# Side-chain swaps in a nanobody designed against a Brevundimonas BLUF protein

The target is a BLUF domain-containing protein from an unclassified Brevundimonas.

Target sequence: MYRLIYVSDARGAAGANLFVLADILGASERNNRRDRLSGVLVQHDGRFLQQLEGARVDLDRLMGRLRVDPRHGDIRVLHDAPIAARTMHWPMAHPPLTPALKAFMIAPDPAIGAARVPEMLREAAAALPAAA

Starting nanobody, numbered sequentially along the chain: EVQLQASGGGLVQAGGSLRLSCAASGSNFRPLVMAWYRQSPGKERELVAKSIETATKYADSVKGRFTISNDAAKNTVDLQMNSLKPEDTAVYYCNALAFVRRGRDLSLNDVWGQGTQVTVSS

Predicted starting complex, target first:
């Protein structure tokens, strides 16, 4: 089980058109559900930030597709390492942005990504629907 | 389970106004895109307006006359319809593309409400 975190620059309409973001989220949810991947995607300041968890082979296949996707470019992998157990259980989540996420995405710092991004995304995910 | 409830339809004279409202019920629901569609007899259902966060999009035939607004805190979307014309006569449907939780699973689903009739007389 691996965790991969990347930042990329949105290209064309994907950086300015939230309806394109909605399309990306729909397709990603379906594909990740099929491939047993968990994902969290946020967009801010013309950038995407995504955290992914899954098996090595499934992550590698997904990253191959992402690297040729024209809706973004300049993919910078901030973290790609084994984890003991899955910590995200949703094929795709899109939490509301927090001030911490906005600040990070304006000036992504690779030196802190592995430690900070999982915490920031977990805090943001508190706004997603929860078990009652 | 998630249910969308549309209200505010009715009969109005040309040039008049109506406000449609759509409310989501259920605690396991977070909308991403809220929309209004309409369907006239013998025609296919068409998009009227949609909204994600602060972004909106309108059909050309309603621009400047209709305004979509959403309230994420209340899980509602409203359609203010001004300067109504007989050709706006249709059944109006609200729609949400939403994250819906079922047990431990969270999925992105299209959710539809029942239609509300709008009739604009000349």
């Amino acid at each position: 089980m691996y965790r991969l975190i990347y930042v990329s620059d949105a290209r064309g309409a994907a950086g300015a058109n939230l309806f394109v973001l909605a399309d990306i989220l729909g397709a990603s949810e379906r594909n990740n559900r099929r491939d047993r991947l968990s994902g969290v995607l946020v967009q801010h300041d013309g950038r995407f930030l995504q955290q992914l968890e899954g098996a090595r082979v499934d992550l590698d296949r997904l990253m191959g597709r992402l690297r040729v996707d024209p809706r973004h470019g300049d993919i910078r992998v901030l973290h790609d390492a084994p984890i003991a157990a899955r910590t995200m259980h949703w094929p795709m989540a899109h939490p509301p942005l927090t001030p911490a996420l906005k600040a990070f995405m304006i000036a992504p710092d690779p030196a802190i990504g592995a430690a900070r991004v999982p915490e920031m995304l977990r805090e943001a995910a508190a706004a997603l629907p929860a078990a009652a | 389970e998630v249910q969308l409830q549309a209200s505010g339809g009715g009969l109005v004279q040309a040039g008049g106004s109506l406000r449609l409202s759509c409310a989501a019920s259920g605690s396991n629901f977070r909308p991403l895109v809220m929309a209004w569609y309409r369907q006239s007899p013998g025609k296919e259902r068409e998009l009227v307006a949609k909204s994600i966060e602060t972004a909106t999009k309108y059909a050309d035939s309603v621009k400047g006359r209709f305004t979509i607004s959403n309230d994420a805190a209340k899980n509602t979307v409203d359609l203010q319809m001004n300067s109504l014309k007989p050709e706006d006569t249709a059944v109006y449907y609200c729609n949400a593309l939403a994250f819906v939780r079922r047990g431990r699973d969270l999925s992105l689903n299209d959710v539809w409400g029942q239609g509300t009739q709008v009739t604009v007389s000349s």

All structures and outcomes here are computed predictions rather than experimental measurements.

## Trial 1: K57L and L106V

Binder Lys57 in CDR2 rests against target Phe19. Binder Leu106 in CDR3 touches target Trp90 and Pro129, and its backbone hydrogen-bonds to target Arg33. In the prediction, the double mutant looks like a large step backward from the starting design, which remains the incumbent. No reliable binding pose emerges. Both swaps shorten a contacting side chain and may loosen the fit, but their effects cannot be separated.

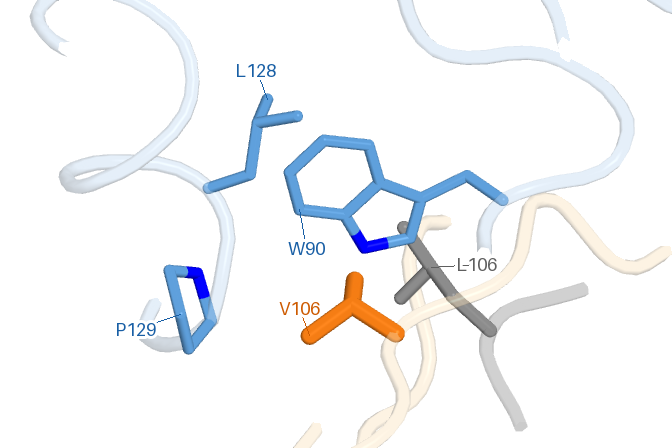
L106V near target Trp90, Leu128 and Pro129, with the old side chain in gray, the new one in orange and target residues in blue. In every panel, a dashed line is a polar contact in that particular model; the text goes by what most predictions agree on, which may be fewer bonds.

## Trial 2: A55G

Binder Ala55 in CDR2 touches Leu18 on a target helix. The A55G variant is predicted to bind far less tightly than the incumbent and is dropped. Its placement on the target is uncertain. Glycine removes a methyl group and frees the backbone, so the cost may come from lost packing, a floppier loop or both.

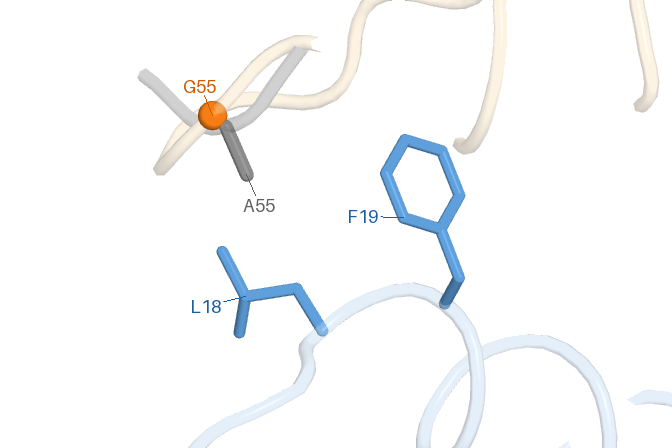
A55G near target Leu18 and Phe19, with the variant laid onto the earlier design's pose.

## Trial 3: L97F and F99Y

In the binder's CDR3, Leu97 has no consistent contact with the target, while Phe99 lies against target His94. As modeled, the pair appears to enhance binding, and this variant becomes the incumbent.

Binder Phe97 reaches target Gly26, where the absence of a side chain plausibly leaves room for a ring. Binder Tyr99 touches target Ala93 and His94 and hydrogen-bonds to the backbone of target Met92 and His94, chemistry that its added hydroxyl suits. Binder Ala55 loses target Leu18. Either swap, or both, could account for the gain.

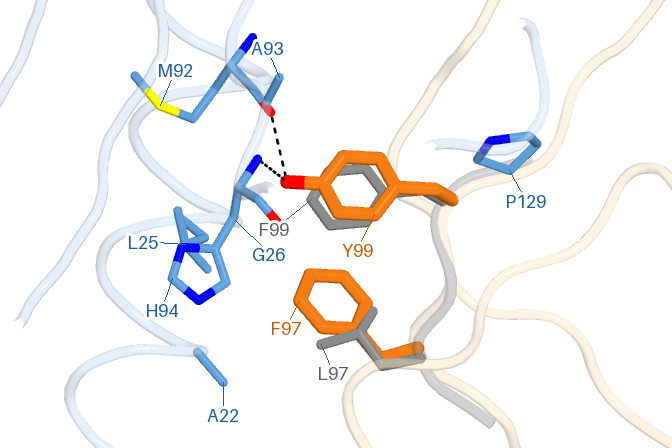
L97F and F99Y with target residues including Gly26, Met92, Ala93 and His94.

## Trial 4: F97G and L108I

Both positions lie in the binder's CDR3, where Phe97 covers target Gly26 and Leu108 meets target Leu25 and Glu29. The computed effect on binding is strongly unfavorable, and neither swap is kept. The variant finds no dependable pose. Removing the ring may leave a gap against the helix, and isoleucine's branching near the backbone may fit poorly.

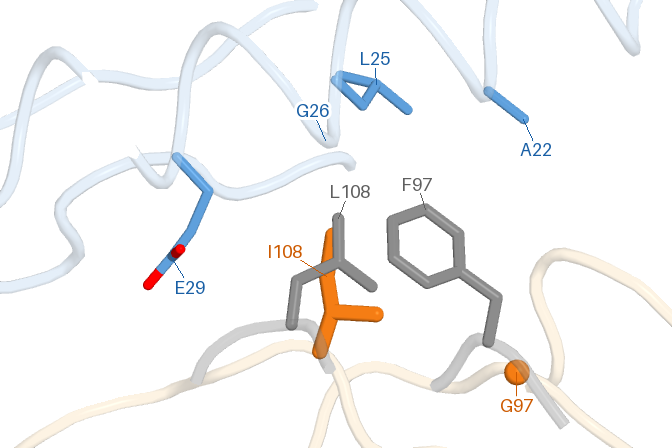
F97G and L108I beside target Ala22, Leu25, Gly26 and Glu29.

## Trial 5: K50R and Y99L

Binder Lys50 in CDR2 contacts target Phe19, and binder Tyr99 hydrogen-bonds to the target loop at Met92 and His94. The sequence containing both swaps is expected to bind much more loosely, so the incumbent stands. The complex is too uncertain to assign contacts. Leucine cannot make tyrosine's side-chain hydrogen bonds, and the larger arginine could crowd target Phe19, though neither explanation is tested alone.

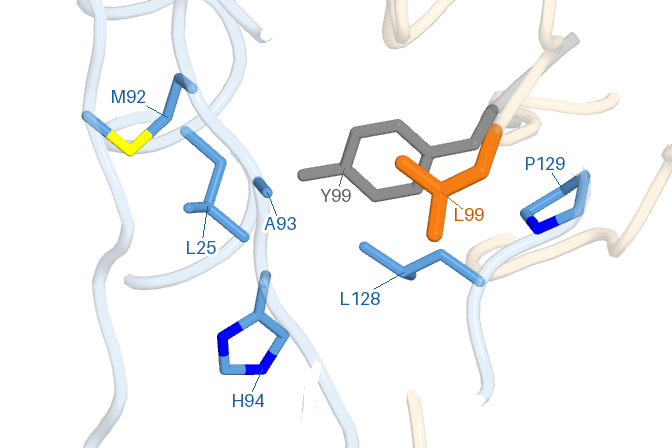
Y99L near target Met92, Ala93 and His94, with the variant superimposed on the earlier design's pose.

## Trial 6: T56E and L106Y

Binder Thr56 in CDR2 only grazes target Phe19. Binder Leu106 sits against target Trp90 and Pro129, with its backbone bonded to target Arg33. Introduced into this binder, the swaps are a predicted setback and are not retained.

Binder Glu56 stays peripheral. Binder Tyr106 keeps the packing and adds target Ala130, but the hydrogen bond disappears, as does the packing of binder Arg101 against that alanine. The larger ring may displace CDR3, although the new charge could also contribute.

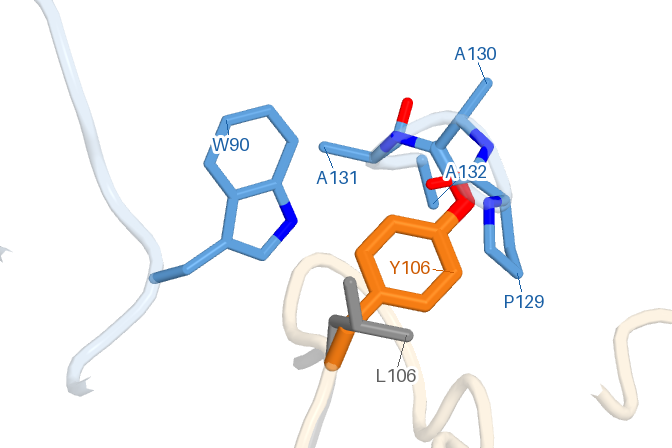
L106Y with target Trp90 and the stretch from Pro129 to Ala132.

## Trial 7: E53Q

Binder Glu53 in CDR2 leans on target Leu18. The E53Q mutant looks like a step backward in predicted binding and is set aside. Binder Gln53 touches the same leucine, so the contacts do not explain the result. Because the two side chains are similar in size, the negative charge itself may matter.

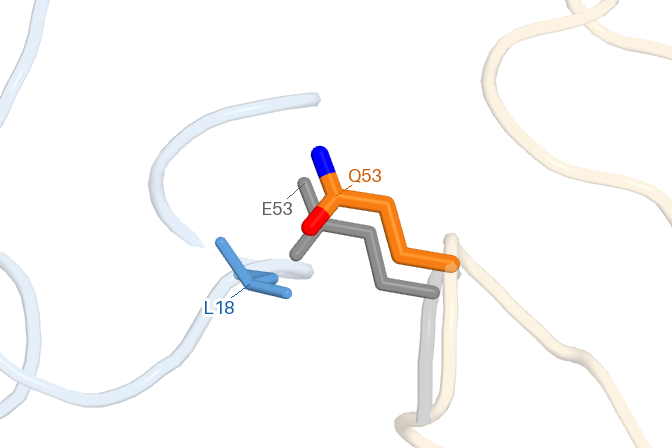
E53Q next to target Leu18.

## Trial 8: L32V and Y99W

Binder Leu32 in CDR1 touches target Ala22, while binder Tyr99 engages the target loop from Met92 to His94. This variant is predicted to bind far less tightly than the incumbent, which is retained. No trustworthy pose results. Valine may fall short of the helix, and tryptophan, though aromatic, is bulkier than tyrosine and lacks its hydroxyl. Either could be responsible.

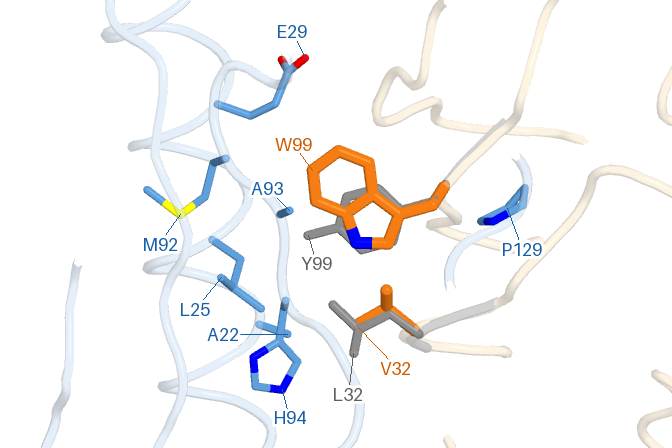
L32V and Y99W near target Ala22, Leu25, Met92 and His94, with the variant placed on the earlier design's pose.

## Trial 9: F97V

Binder Phe97 lies over the target helix at Gly26. Modeled alone, F97V appears to impair binding severely, and phenylalanine stays. The variant cannot be placed with confidence. This single swap shows that the position matters to the prediction, probably because a short, branched side chain cannot span the distance to the helix.

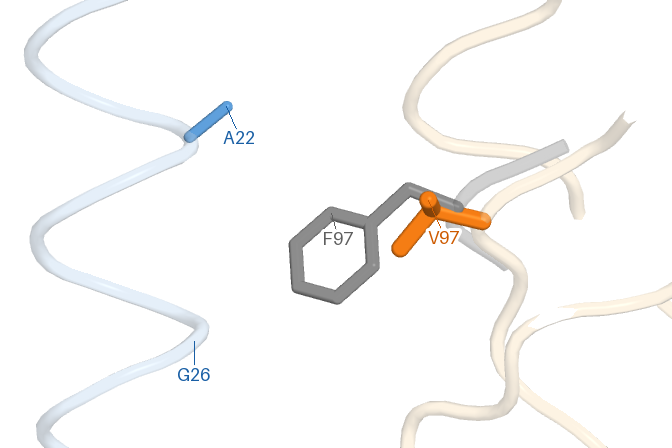
F97V opposite target Ala22 and Gly26.

## Trial 10: L32D

Binder Leu32 makes a nonpolar contact with target Ala22. For predicted binding, L32D is highly unfavorable, and it is discarded. No convincing complex forms in the model. Aspartate is shorter and charged, and stripping water from it beside a nonpolar helix face is likely to be costly.

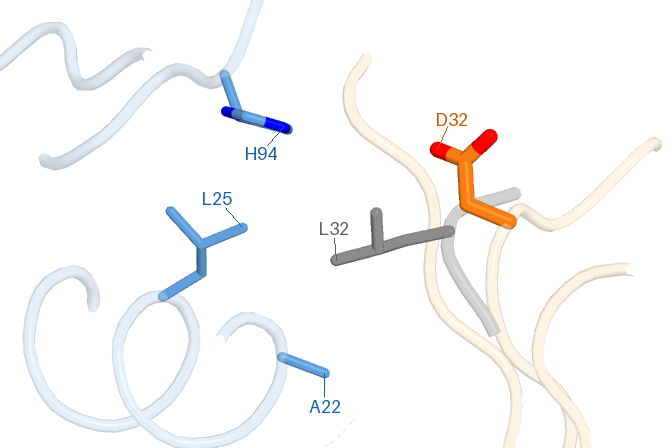
L32D near target Ala22, Leu25 and His94.

## Trial 11: K50G and I52G

In the binder's CDR2, Lys50 touches target Phe19, and Ile52 touches target Leu18 and Phe19. The sequence containing both glycines is computed to bind far more loosely and is not carried forward. Its pose is unresolved. Deleting both side chains probably removes much of the cover for this hydrophobic patch and may also destabilize CDR2.

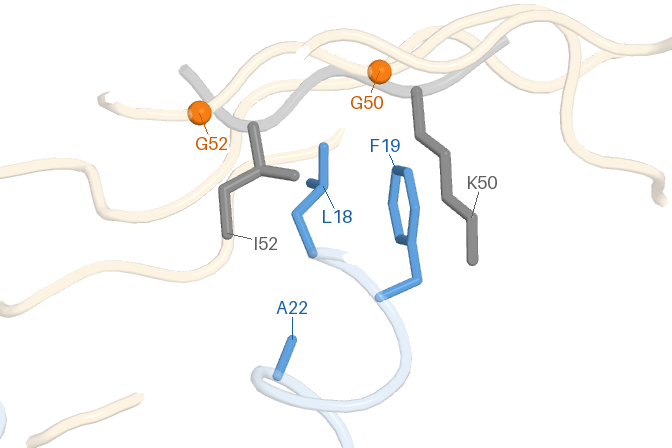
K50G and I52G facing target Leu18, Phe19 and Ala22.

## Trial 12: I52F and R101W

Binder Ile52 contacts target Leu18 and Phe19, and binder Arg101 in CDR3 touches Ala130 in the target's C-terminal tail. Introduced together, the swaps are about neutral for predicted binding, so the incumbent is unchanged.

Binder Phe52 adds target Ala22, while binder Trp101 shifts to target Leu128 and Pro129. Binder Ala55 regains target Leu18, and binder Phe97 reaches target Ala22. However, binder Leu32 loses that alanine, and binder Arg30 and Leu106 lose target Pro129. The gains and losses may cancel.

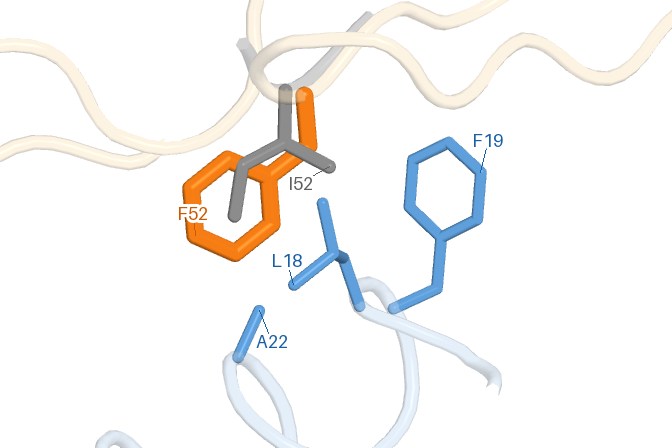
I52F beside target Leu18, Phe19 and Ala22.

## Trial 13: I52F

Binder Ile52, resting on target Leu18 and Phe19, now changes alone. The I52F mutant looks like an improvement in predicted binding and becomes the incumbent.

Binder Phe52 spreads across target Leu18, Phe19, Leu21 and Ala22. Binder Ala55 picks up target Leu18, and binder Tyr99 picks up target Leu128. Meanwhile, binder Arg30 loses its hydrogen bond to the backbone of target His94, and binder Leu32 leaves target Ala22. Fuller coverage of the hydrophobic helix face likely outweighs these losses. The comparison with trial 12 suggests that R101W offsets this benefit.

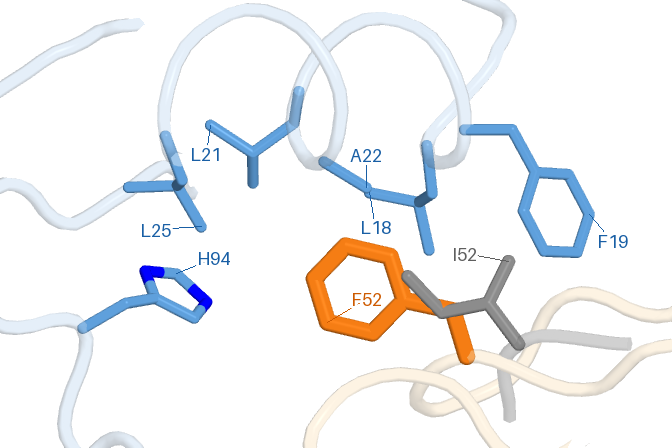
I52F with target residues including Leu18, Phe19, Leu21 and Ala22.

## Trial 14: F97W and S107I

In the binder's CDR3, Phe97 contacts target Gly26, and Ser107 only brushes target Glu29 and Arg33. The variant is predicted to bind less tightly than the incumbent and is dropped.

Binder Trp97 covers target Ala22, Leu25 and Gly26, and binder Ile107 presses against target Arg33. Binder Leu106 gains target Leu128 but loses its backbone hydrogen bond to target Arg33. Added bulk at either position may disturb the loop's seating at a cost that the wider packing does not repay.

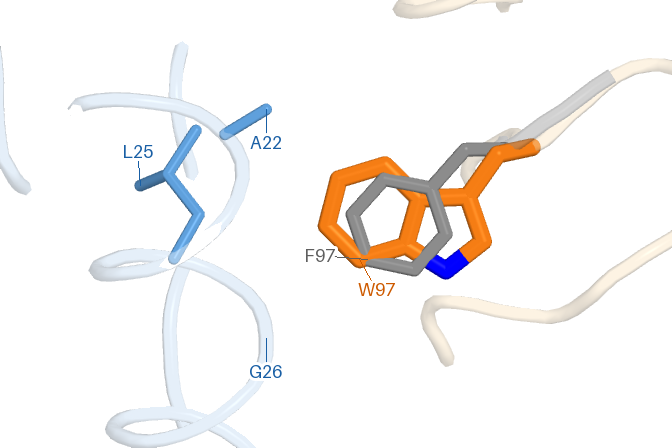
F97W alongside target Ala22, Leu25 and Gly26.

## Trial 15: N28G and R101L

Binder Asn28 in CDR1 has only marginal contact with target Pro129. In the incumbent, binder Arg101 runs along target Pro129, Ala130 and Ala131 and hydrogen-bonds to the Ala130 backbone. As modeled, the pair appears to strengthen binding, and both swaps enter the incumbent.

Binder Gly28 remains marginal, while binder Leu101 touches target Pro129 and Ala130 without the hydrogen bond. Binder Phe97 gains target Ala22, and binder Arg30 and Tyr99 lose target Leu128. Leucine may suit the nonpolar tail better than charged arginine or bulky tryptophan, and glycine may relax CDR1, but neither swap can be credited alone.

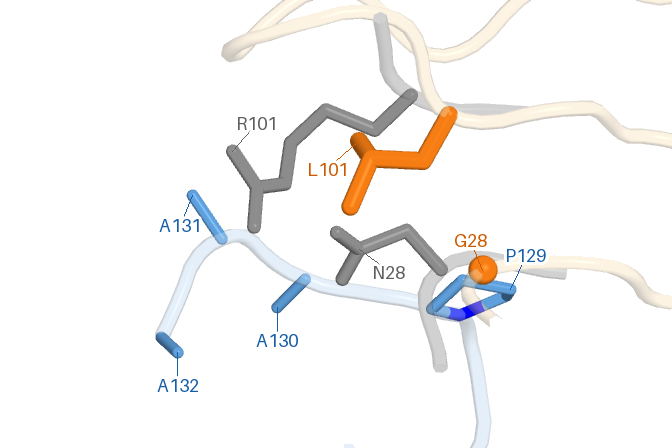
N28G and R101L near the target stretch from Pro129 to Ala132.

## Trial 16: K57E and Y99F

Binder Lys57 lies against target Phe19. Binder Tyr99 touches target Ala93 and His94 and bonds to the target backbone at Met92 and His94. The computed effect of the pair is unfavorable, and the incumbent holds.

Binder Glu57 still touches target Phe19. Binder Phe99 lies along the same target loop but makes no hydrogen bonds to it. Binder Arg30 recovers target Leu128 and its bond to target His94 while losing target Pro96. The missing hydroxyl is a plausible cause, although the charge reversal at binder position 57 may contribute.

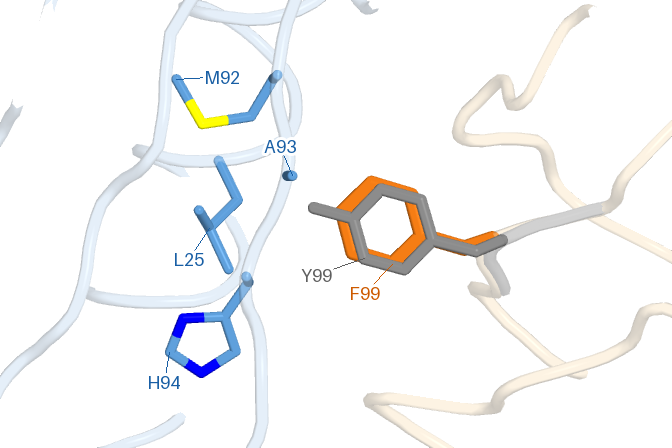
Y99F with target Leu25, Met92, Ala93 and His94.

## Trial 17: K50D

Binder Lys50 sits against target Phe19. The sequence containing K50D is predicted to bind much more loosely, so lysine is kept. Binder Asp50 still touches the ring, so the contacts alone do not explain the drop. Lysine's long aliphatic chain and positive charge may suit an aromatic neighbor better than a short carboxylate does. Charge may not suffice, since arginine also fares poorly in trial 5, albeit alongside another swap.

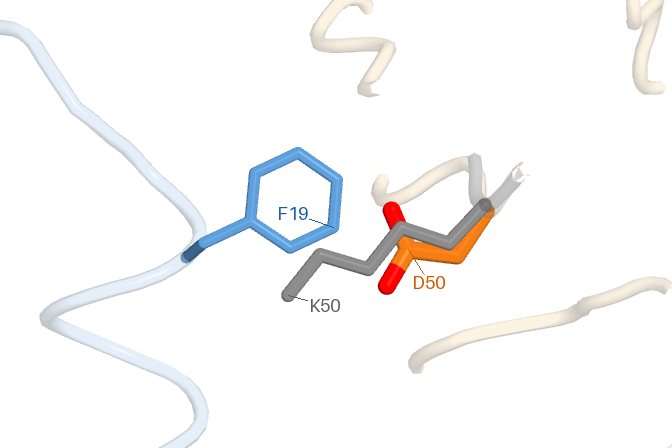
K50D next to target Phe19.

## Final design

The best design overall comes from trial 15 and carries N28G, I52F, L97F, F99Y and R101L. It is predicted to bind far better than the starting nanobody, with a confidently modeled interface.

Final sequence: EVQLQASGGGLVQAGGSLRLSCAASGSGFRPLVMAWYRQSPGKERELVAKSFETATKYADSVKGRFTISNDAAKNTVDLQMNSLKPEDTAVYYCNAFAYVLRGRDLSLNDVWGQGTQVTVSS

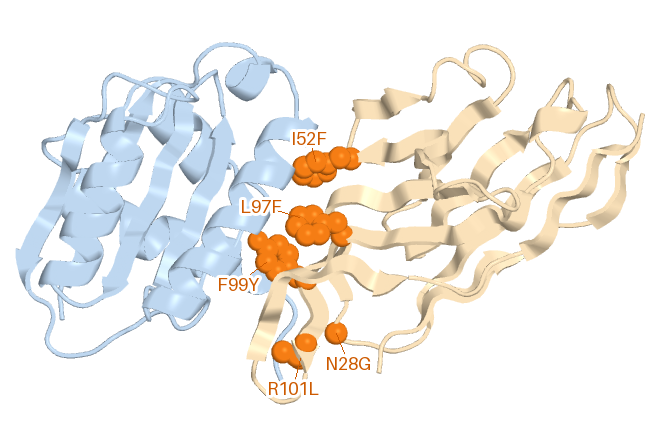
The whole final complex, with the target in pale blue, the binder in pale orange and side chains that differ from the start as orange spheres.

## What the target wants from a binder

The predictions favor broad coverage of the target helix from Leu18 to Gly26. Binder Phe52 and Phe97 supply aromatic rings, and binder Leu108 meets target Leu25. Binder Val33, Lys50, Ala55 and Lys57 gather around target Phe19, and glutamate is preferred to glutamine at binder position 53.

Along the target's loops, the favored design has binder Tyr99 hydrogen-bonding to the backbone of target Met92 and His94. Medium-sized nonpolar side chains, binder Leu101 and Leu106, meet the target's tail around Pro129, and binder Arg30 touches target Pro96 and Pro129. Target Arg33 takes a salt bridge from binder Asp105 and a hydrogen bond with the backbone of binder Leu106.

The clearest things to avoid in the binder, judging from single swaps, are aspartate at 32 or 50, glycine at 55 and valine at 97. More tentatively, the paired swaps argue against replacing binder Tyr99, placing tryptophan at 101, or adding CDR3 bulk that sacrifices the hydrogen bond to target Arg33.